A minibinder against a strand and its flanking loops in serine acetyltransferase

The surface covered by the binder lay near the start of the target chain, where a short strand and its neighboring loops presented backbone groups, several hydrophobic side chains and an arginine. The target was serine acetyltransferase from Methylocystis parvus, possibly a single domain of it, and the binder had 78 residues. Every structure and binding outcome described here was computed, not measured.

Target sequence: MGAGVFFHHSGLGVVINRQAVIGPGCEIGAHVVLGGRSLLKGAPYLEKNVIVHSGAKIIGPVRIGENALIACNSVVLTDVPPNVLVAGVPAIVKKTGINISDYRHVADD

Starting binder sequence: DHAYAQFLAAGGYALILFKDGDKYRLKLFKASEDEDGDNIVLDGNLIVSLDKPMTYDEVKEYLKKNYPEEYKRLFEDQ

The two are predicted to dock like this:
């Protein structure tokens, strides 16, 4: 698993709070927001190999566990366990025990 | 394990350094900041992404040599 972070569509529409932490192997879709939350200190902390699909918003000082998948257009307001898929507004766990390698991008030409 | 990414945004560019031990993997974007400076807004224009880990001094030397306008905006025109 590579140590870098991949921005789909070269980070089109992505907004990242300066305090956010993005662990190695993460993928960030277009129009993702890693934002702070009014009156709370901190910003999202993404553990390794987190995949954030397009349009998802992760807001506040929440921790996203390793190998988690954040579904398209979901809104994450609470910590996410490792190895799960979350979806919806607000996001809730939809699948547990996922294998994140099933969701990684195919290498570009 | 506290700072996986470090952000420097100025002059229409953002330099994002992803920590790899005591070195960094760099990505350079055209980008802006919001009004308060709390957020970096990427505009879909990734200029360069290097997977080779580099010390901070090596990053600055690489950028000064290969991306001099961006280097100037990020480090000199502040």
């Amino acid at each position: 698993m590579g140590a870098g972070v991949f921005f789909h569509h070269s980070g089109l529409g992505v907004v990242i709070n300066r305090q956010a932490v993005i662990g190695p192997g993460c993928e960030i879709g277009a129009h993702v927001v890693l934002g702070g939350r009014s009156l709370l200190k901190g910003a999202p902390y993404l553990e390794k190999n987190v995949i954030v699909h397009s349009g998802a918003k992760i807001i506040g000082p929440v921790r996203i566990g390793e190998n988690a998948l954040i579904a398209c257009n979901s809104v994450v307001l609470t910590d996410v366990p490792p190895n799960v898929l979350v979806a919806g507004v607000p996001a809730i766990v939809k699948k547990t025990g996922i294998n994140i390698s099933d969701y990684r991008h195919v290498a570009d030409d | 394990d506290h700072a996986y990414a470090q952000f420097l945004a100025a002059g229409g560019y953002a330099l994002i350094l992803f920590k790899d031990g005591d070195k960094y993997r760099l990505k350079l974007f055209k980008a802006s900041e919001d009004e308060d400076g709390d957020n970096i807004v990427l505009d879909g224009n990734l200029i360069v992404s290097l997977d080779k880990p580099m010390t901070y001094d090596e990053v600055k030397e690489y950028l000064k040599k290969n991306y001099p306008e961006e280097y100037k905006r990020l480090f000199e025109d502040q």

In the starting model, the binder's fourth strand paired with target V14 and I16, while its first three strands lay against target V5, F7, I22 and nearby residues. Each round made several changes to the binder and was compared with the parent sequence, the best design up to that point.

Round 1 made F29->H and I40->M. Binder F29 had rested against target F7, while I40 paired with the backbone of target I16 and leaned on target R18. Predicted binding was reduced. The methionine kept the backbone pairing but shifted its side-chain contact to I16, and the histidine only grazed target F7 and S10. A more polar ring may have been a poorer cover for the target's phenylalanine.

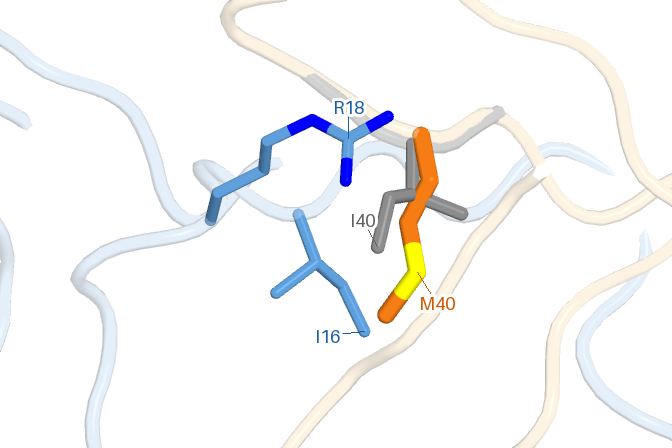
I40->M beside target I16 and R18, with the old side chain in gray, the new one in orange and target residues in blue. Only one of the repeated predictions is pictured each time, with dashes for its possible hydrogen bonds; the text counts only contacts that most of the models share.

Round 2 combined A5->Q, R25->A, E33->Q and L42->G. Binder A5 had brushed target I22, R25 had brushed target A3 and G4, and E33 had formed a salt bridge with target R18. Binder L42 had lain against target F7, G11 and V14, pairing with the backbone of V14. The variant was predicted to bind far more weakly, and no reliable complex emerged. Removing both the leucine side chain and the salt bridge's negative charge was a plausible cause.

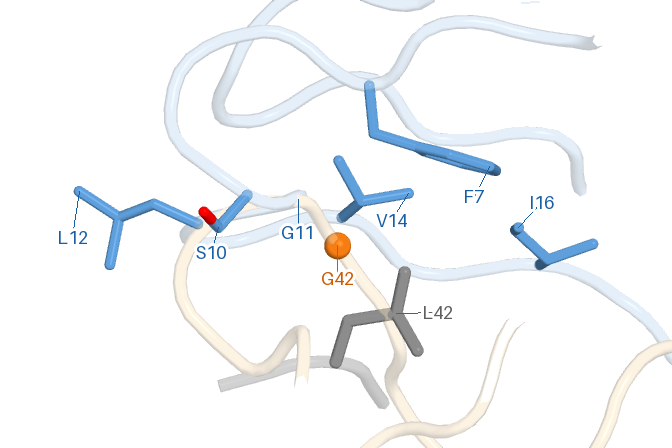
L42->G laid onto the parent's pose, near target F7, G11 and V14.

In round 3 the changes were K27->H, F29->Y, I40->R and L42->T. Binder K27 had hydrogen-bonded to the backbone of target V5 and, like F29 and L42, touched target F7, while I40 lay against target R18. The modelled interface deteriorated sharply, leaving the binder's position uncertain. The changes probably disrupted the hydrophobic surface around target F7, and may have set a positive charge against R18.

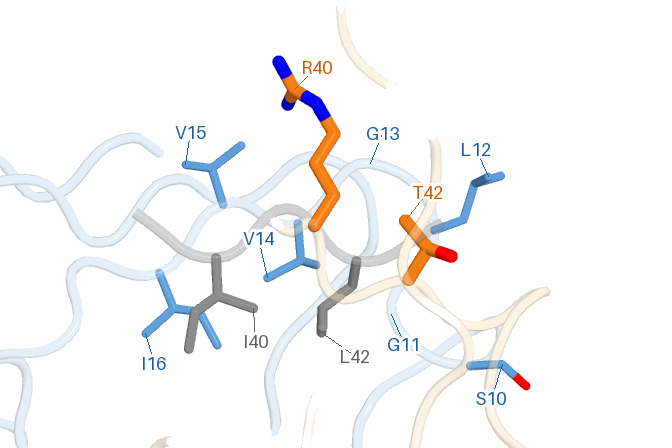
L42->T and I40->R laid onto the parent's pose, along target S10 to I16.

Round 4 altered two binder loops with G37->I and L46->P. The glycine's backbone had hydrogen-bonded to target R18, and the leucine had touched target S10. The pair was expected to reduce affinity greatly. With no dependable structure, the contacts offered no explanation, though both substitutions restrict the shapes a loop can adopt.

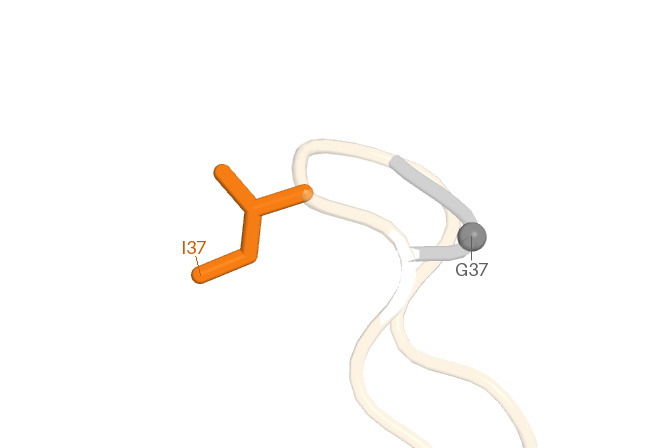
G37->I laid onto the parent's pose, with no target residue close enough to be drawn.

Round 5 introduced F18->W, K27->M, N39->I and D43->L. Binder F18 had touched target V5, F7 and I22, with K27 sharing V5 and F7. Binder N39 had met target V15 and hydrogen-bonded to target N17, and D43 had skimmed target G11 and L12. The set was predicted to be very harmful and gave no trustworthy binding mode. Tryptophan may have been too bulky, but its effect could not be separated from the others.

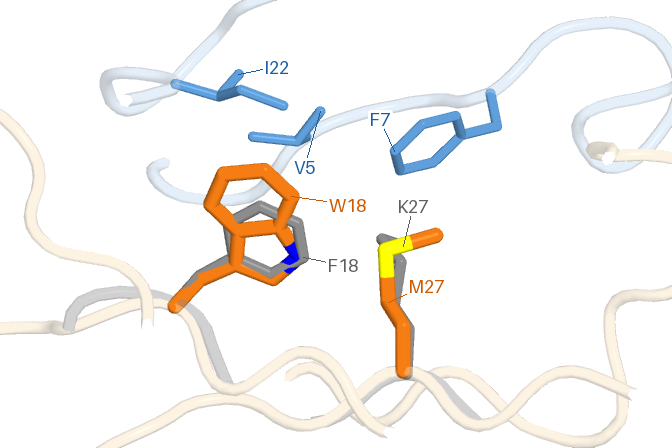
F18->W and K27->M laid onto the parent's pose, beside target V5, F7 and I22.

Round 6 paired A5->S with L46->E, replacing the binder alanine that brushed target I22 and the leucine beside target S10. The variant was predicted to bind more tightly, and both changes entered the parent sequence. The serine hydrogen-bonded to the backbone of I22, while the glutamate kept the contact with S10. Binder I16 also reached target F7, although N39 lost its bond to target N17. A small hydroxyl group probably suited the exposed backbone, but neither change was tested alone.

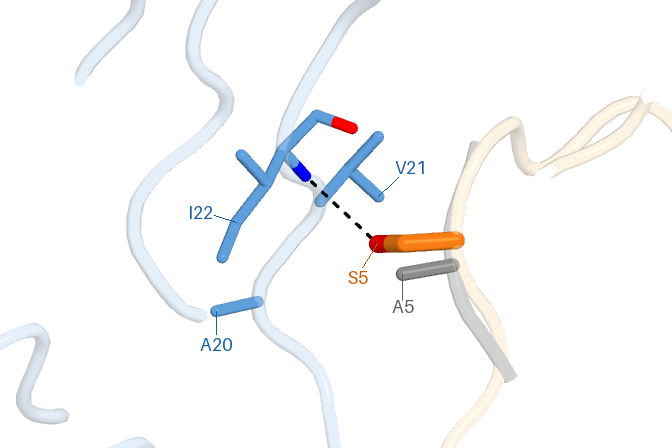
A5->S beside target A20, V21 and I22.

Round 7 tried Y4->R, F18->Y, D38->E and E46->R. In the new parent, binder Y4 lay on target G23 and P24, F18 on target V5 and E46 on target S10, while D38 paired with the backbone of target R18. Predicted binding was reduced. Binder R4 held no lasting contact and R46 only grazed S10, whereas Y18 touched target G4 and V5, and E38 preserved the backbone bond. The contacts surrendered by the arginines were the likeliest cost.

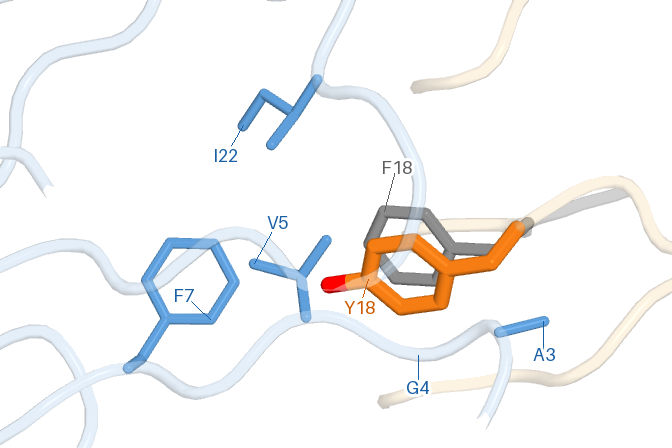
F18->Y near target G4, V5, F7 and I22.

Round 8 made F18->I, D20->E, K27->M and V41->I. Binder F18 had touched target V5, D20 had no regular partner, K27 had bonded to the V5 backbone and touched target F7, and V41 had rested on target V15. The modelled interface improved, and all four changes were carried forward. Binder I18 met target V5 and P24, M27 covered V5 and F7, I41 stayed on V15, and E20 brushed target A3. Further away, binder H2 gained a backbone hydrogen bond to target Y45, and Y4 bonded to target E47 and reached K48. Aliphatic side chains may have fitted the hydrophobic patch better and let the binder's first strand settle. K27->M had also appeared in round 5, so its value could not be judged apart from its companions.

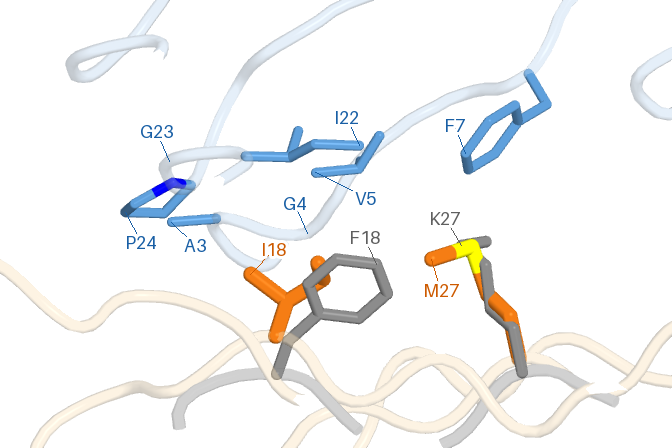
F18->I and K27->M near target V5, F7, I22 and P24.

Round 9 made F29->L and L42->Y. Both original residues touched target F7, and binder L42 also met target G11 and V14, now pairing with the backbones of target G13 and V14. The variant was predicted to bind much more weakly. The tyrosine retained that pairing and reached target I16, but neither new side chain touched F7. Uncovering this ring probably cost more than the added contact returned.

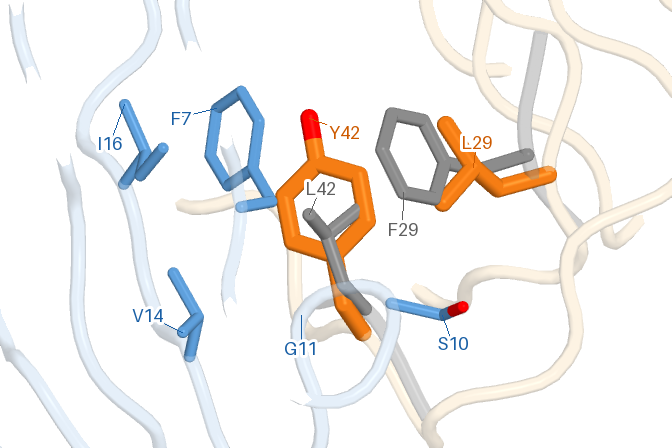
L42->Y and F29->L around target F7, S10, G11, V14 and I16.

Round 10 combined A3->S, Y4->F, Y13->F and I40->V. Binder A3 had grazed target Y45, Y13 had no consistent partner, and I40 had leaned on target R18. Binder Y4 had spread across target V21, G23, P24, Y45, E47 and K48, hydrogen-bonding to E47. The changes were expected to reduce affinity. The valine reproduced the isoleucine's contacts, but S3 and F4 had no stable hold, and binder H2 lost its bond to Y45. This suggested that the tyrosine's hydroxyl helped to seat its ring.

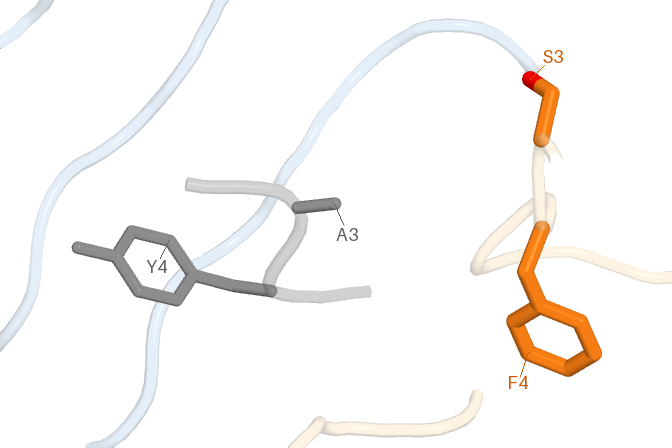
Y4->F and A3->S, with the old binder laid onto the new pose and no target residue close enough to be drawn.

Round 11 brought E33->P and L42->V, replacing the binder's salt-bridge partner for target R18 and its leucine beside target F7. Predicted binding was greatly reduced. The proline hardly reached R18, and the valine kept target G11 and V14 but lost F7 and the backbone bond to target G13. The missing charge and the shorter side chain could both have contributed, outweighing a renewed bond from binder N39 to target N17.

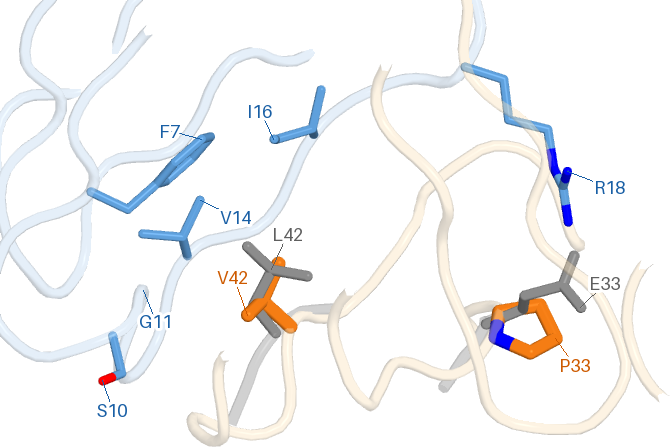
L42->V and E33->P with target F7, G11, V14 and R18.

In round 12, A3->E and I18->A replaced the binder alanine near target Y45 and the isoleucine against target V5 and P24. The pair was predicted to be harmful. The glutamate found no lasting partner, the new alanine touched target G4 and V5 but not P24, and binder Y4 lost target K48. Alanine was probably too small to span the patch.

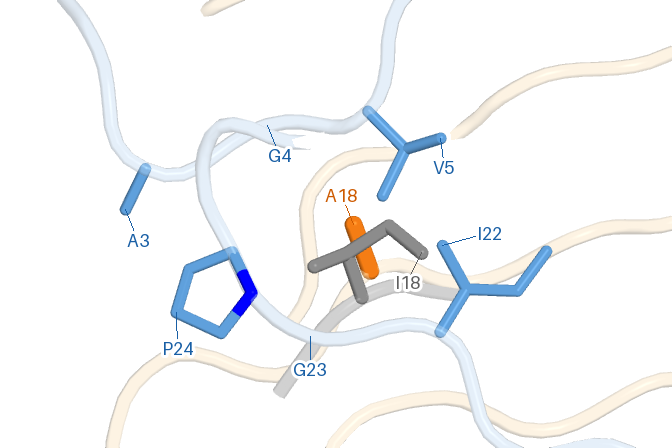
I18->A near target G4, V5 and P24.

Round 13 made E20->P, M27->L, I40->V and L42->H. Binder E20 had skimmed target A3, M27 had covered target V5 and F7, I40 had met target R18, and L42 had adjoined target F7 and V14. The modelled interface deteriorated severely, with no credible placement of the binder. A proline within a strand and a polar ring at a hydrophobic site were both possible causes.

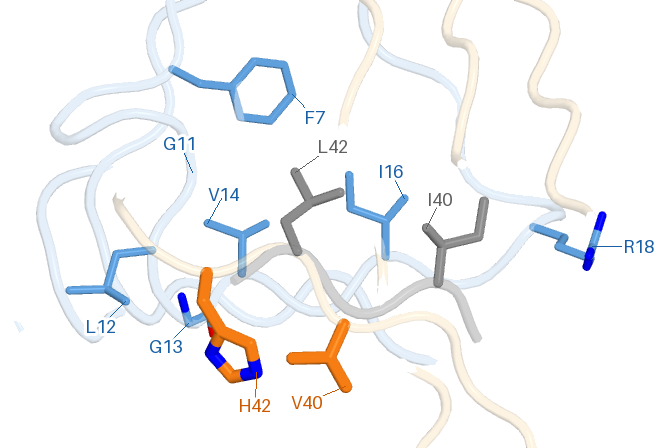
L42->H and I40->V laid onto the parent's pose, near target F7, V14, I16 and R18.

Round 14 changed two binder residues that touched target F7, with F29->M and L42->W. A large drop in affinity was predicted, and the complex could not be modelled with confidence. Both replacements were hydrophobic, which suggested that shape mattered here as well as nonpolar character.

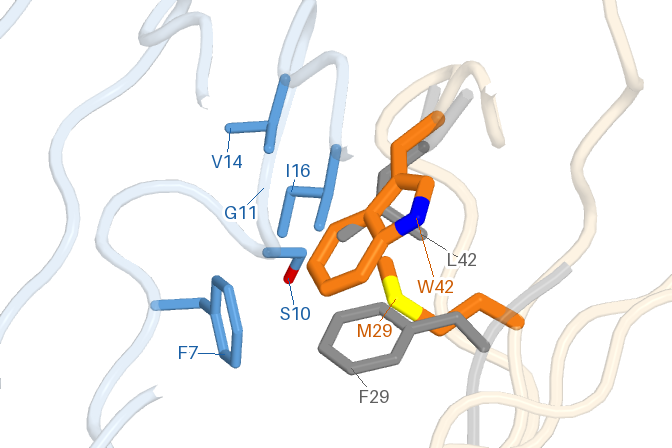
L42->W and F29->M near target F7, G11, V14 and I16.

Round 15 tried S5->N, F7->L, R25->Y and I40->M. Binder S5 had bonded to the backbone of target I22, and the binder's own F7 had touched target I16, R18, A20 and I22. Binder R25 had met target G2, and I40 target R18. The variant was predicted to bind more weakly. The asparagine touched target V21 without the hydrogen bond, and the leucine kept only R18 and A20. The tyrosine moved to target A3 and G4, and the methionine again turned to I16. Binder H2 and Y4 also lost contacts, suggesting that the first strand had loosened.

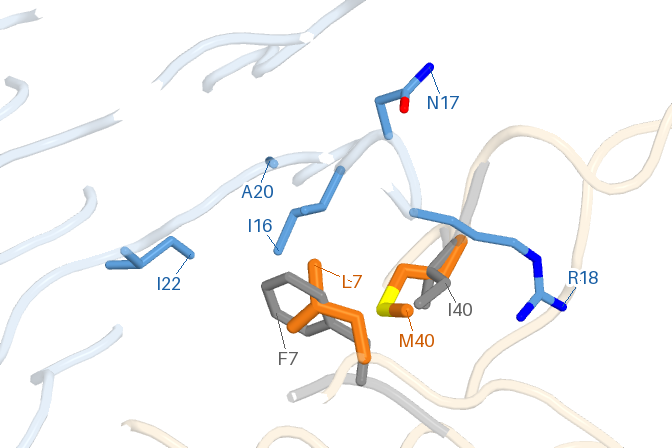
F7->L and I40->M near target I16, R18, A20 and I22.

Round 16 made E33->R and I40->R, at binder positions that had met target R18 through a salt bridge and side-chain packing, respectively. The pair was predicted to be strongly harmful, and no convincing complex formed. Repulsion between the new arginines and the target's own was the likely reason.

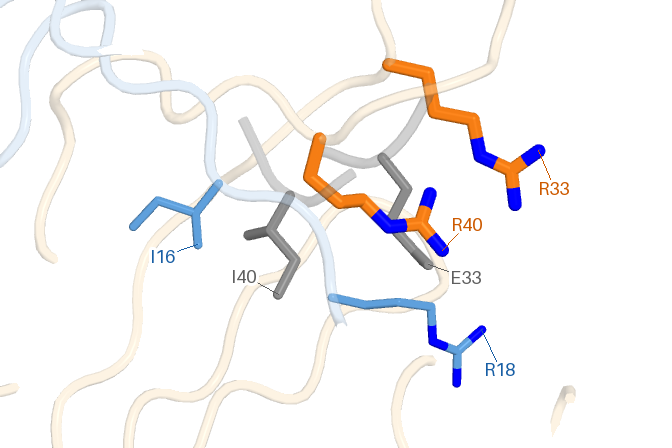
I40->R and E33->R beside target I16 and R18.

Round 17 combined Y4->N, S5->R, K19->M and L42->N. Binder Y4 had spanned the surface from target V21 to K48, S5 had bonded to target I22, K19 had brushed target P24, and L42 had lain against target F7 and V14. Predicted binding fell steeply, and the binder's location was unresolved. Anchors at both ends of the interface had been replaced together, probably leaving too little to hold it.

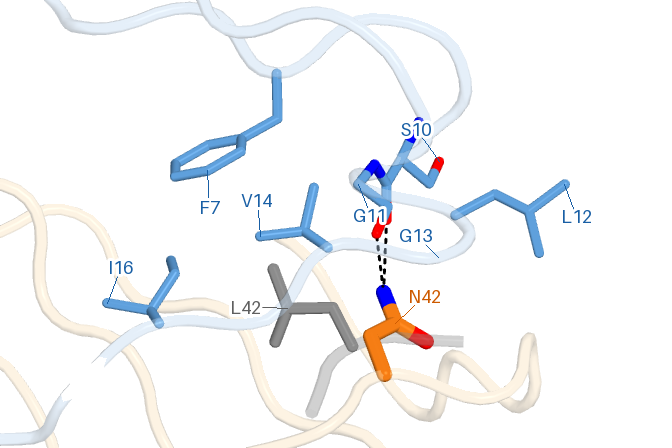
L42->N laid onto the parent's pose, near target F7, G11 and V14.

Round 18 made M27->K and N39->S, where binder M27 had covered target V5 and F7, and N39 had touched target V15. The changes were expected to reduce affinity. The lysine kept both contacts and recovered its bond to the V5 backbone, while the serine only skimmed target V15 through R18. Weaker packing at binder position 39, or the cost of a charge on a hydrophobic patch, may have outweighed that bond.

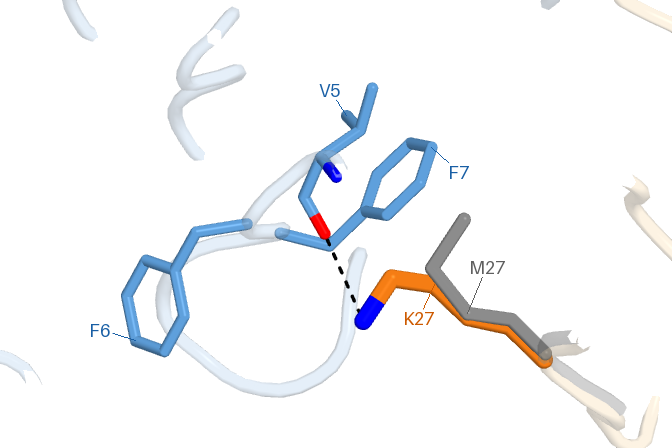
M27->K beside target V5, F6 and F7.

The best design overall came from round 8 and carried A5->S, F18->I, D20->E, K27->M, V41->I and L46->E. It had a confidently modelled interface and was predicted to bind far more tightly than the starting binder.

Final binder sequence: DHAYSQFLAAGGYALILIKEGDKYRLMLFKASEDEDGDNIILDGNEIVSLDKPMTYDEVKEYLKKNYPEEYKRLFEDQ

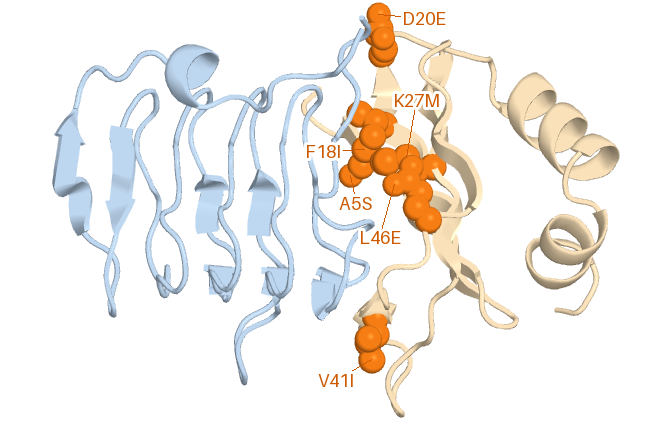
The final complex, with the target in pale blue, the binder in pale orange and side chains that differ from the start as orange spheres.

Since changes always came in groups, the preferences at single positions remained inferences. The predictions favored a binder strand that paired with target G13, V14 and I16 through positions 40 and 42, with close hydrophobic cover for target V5 and F7. That cover came from leucine at binder position 42, phenylalanine at 29, and medium-sized nonpolar side chains at 18 and 27. Every variant that replaced L42, whether with a smaller, larger or more polar residue, was predicted to bind far more weakly.

Around target R18, the predictions favored glutamate at binder position 33, glycine at 37, isoleucine at 40 and phenylalanine at 7. On the first strand, they favored serine at 5 for the backbone of target I22, and tyrosine at 4, with its ring by target P24 and Y45 and a hydrogen bond to target E47. They argued against positive charge near target R18, proline at the positions tried, and any change in shape that uncovered target F7.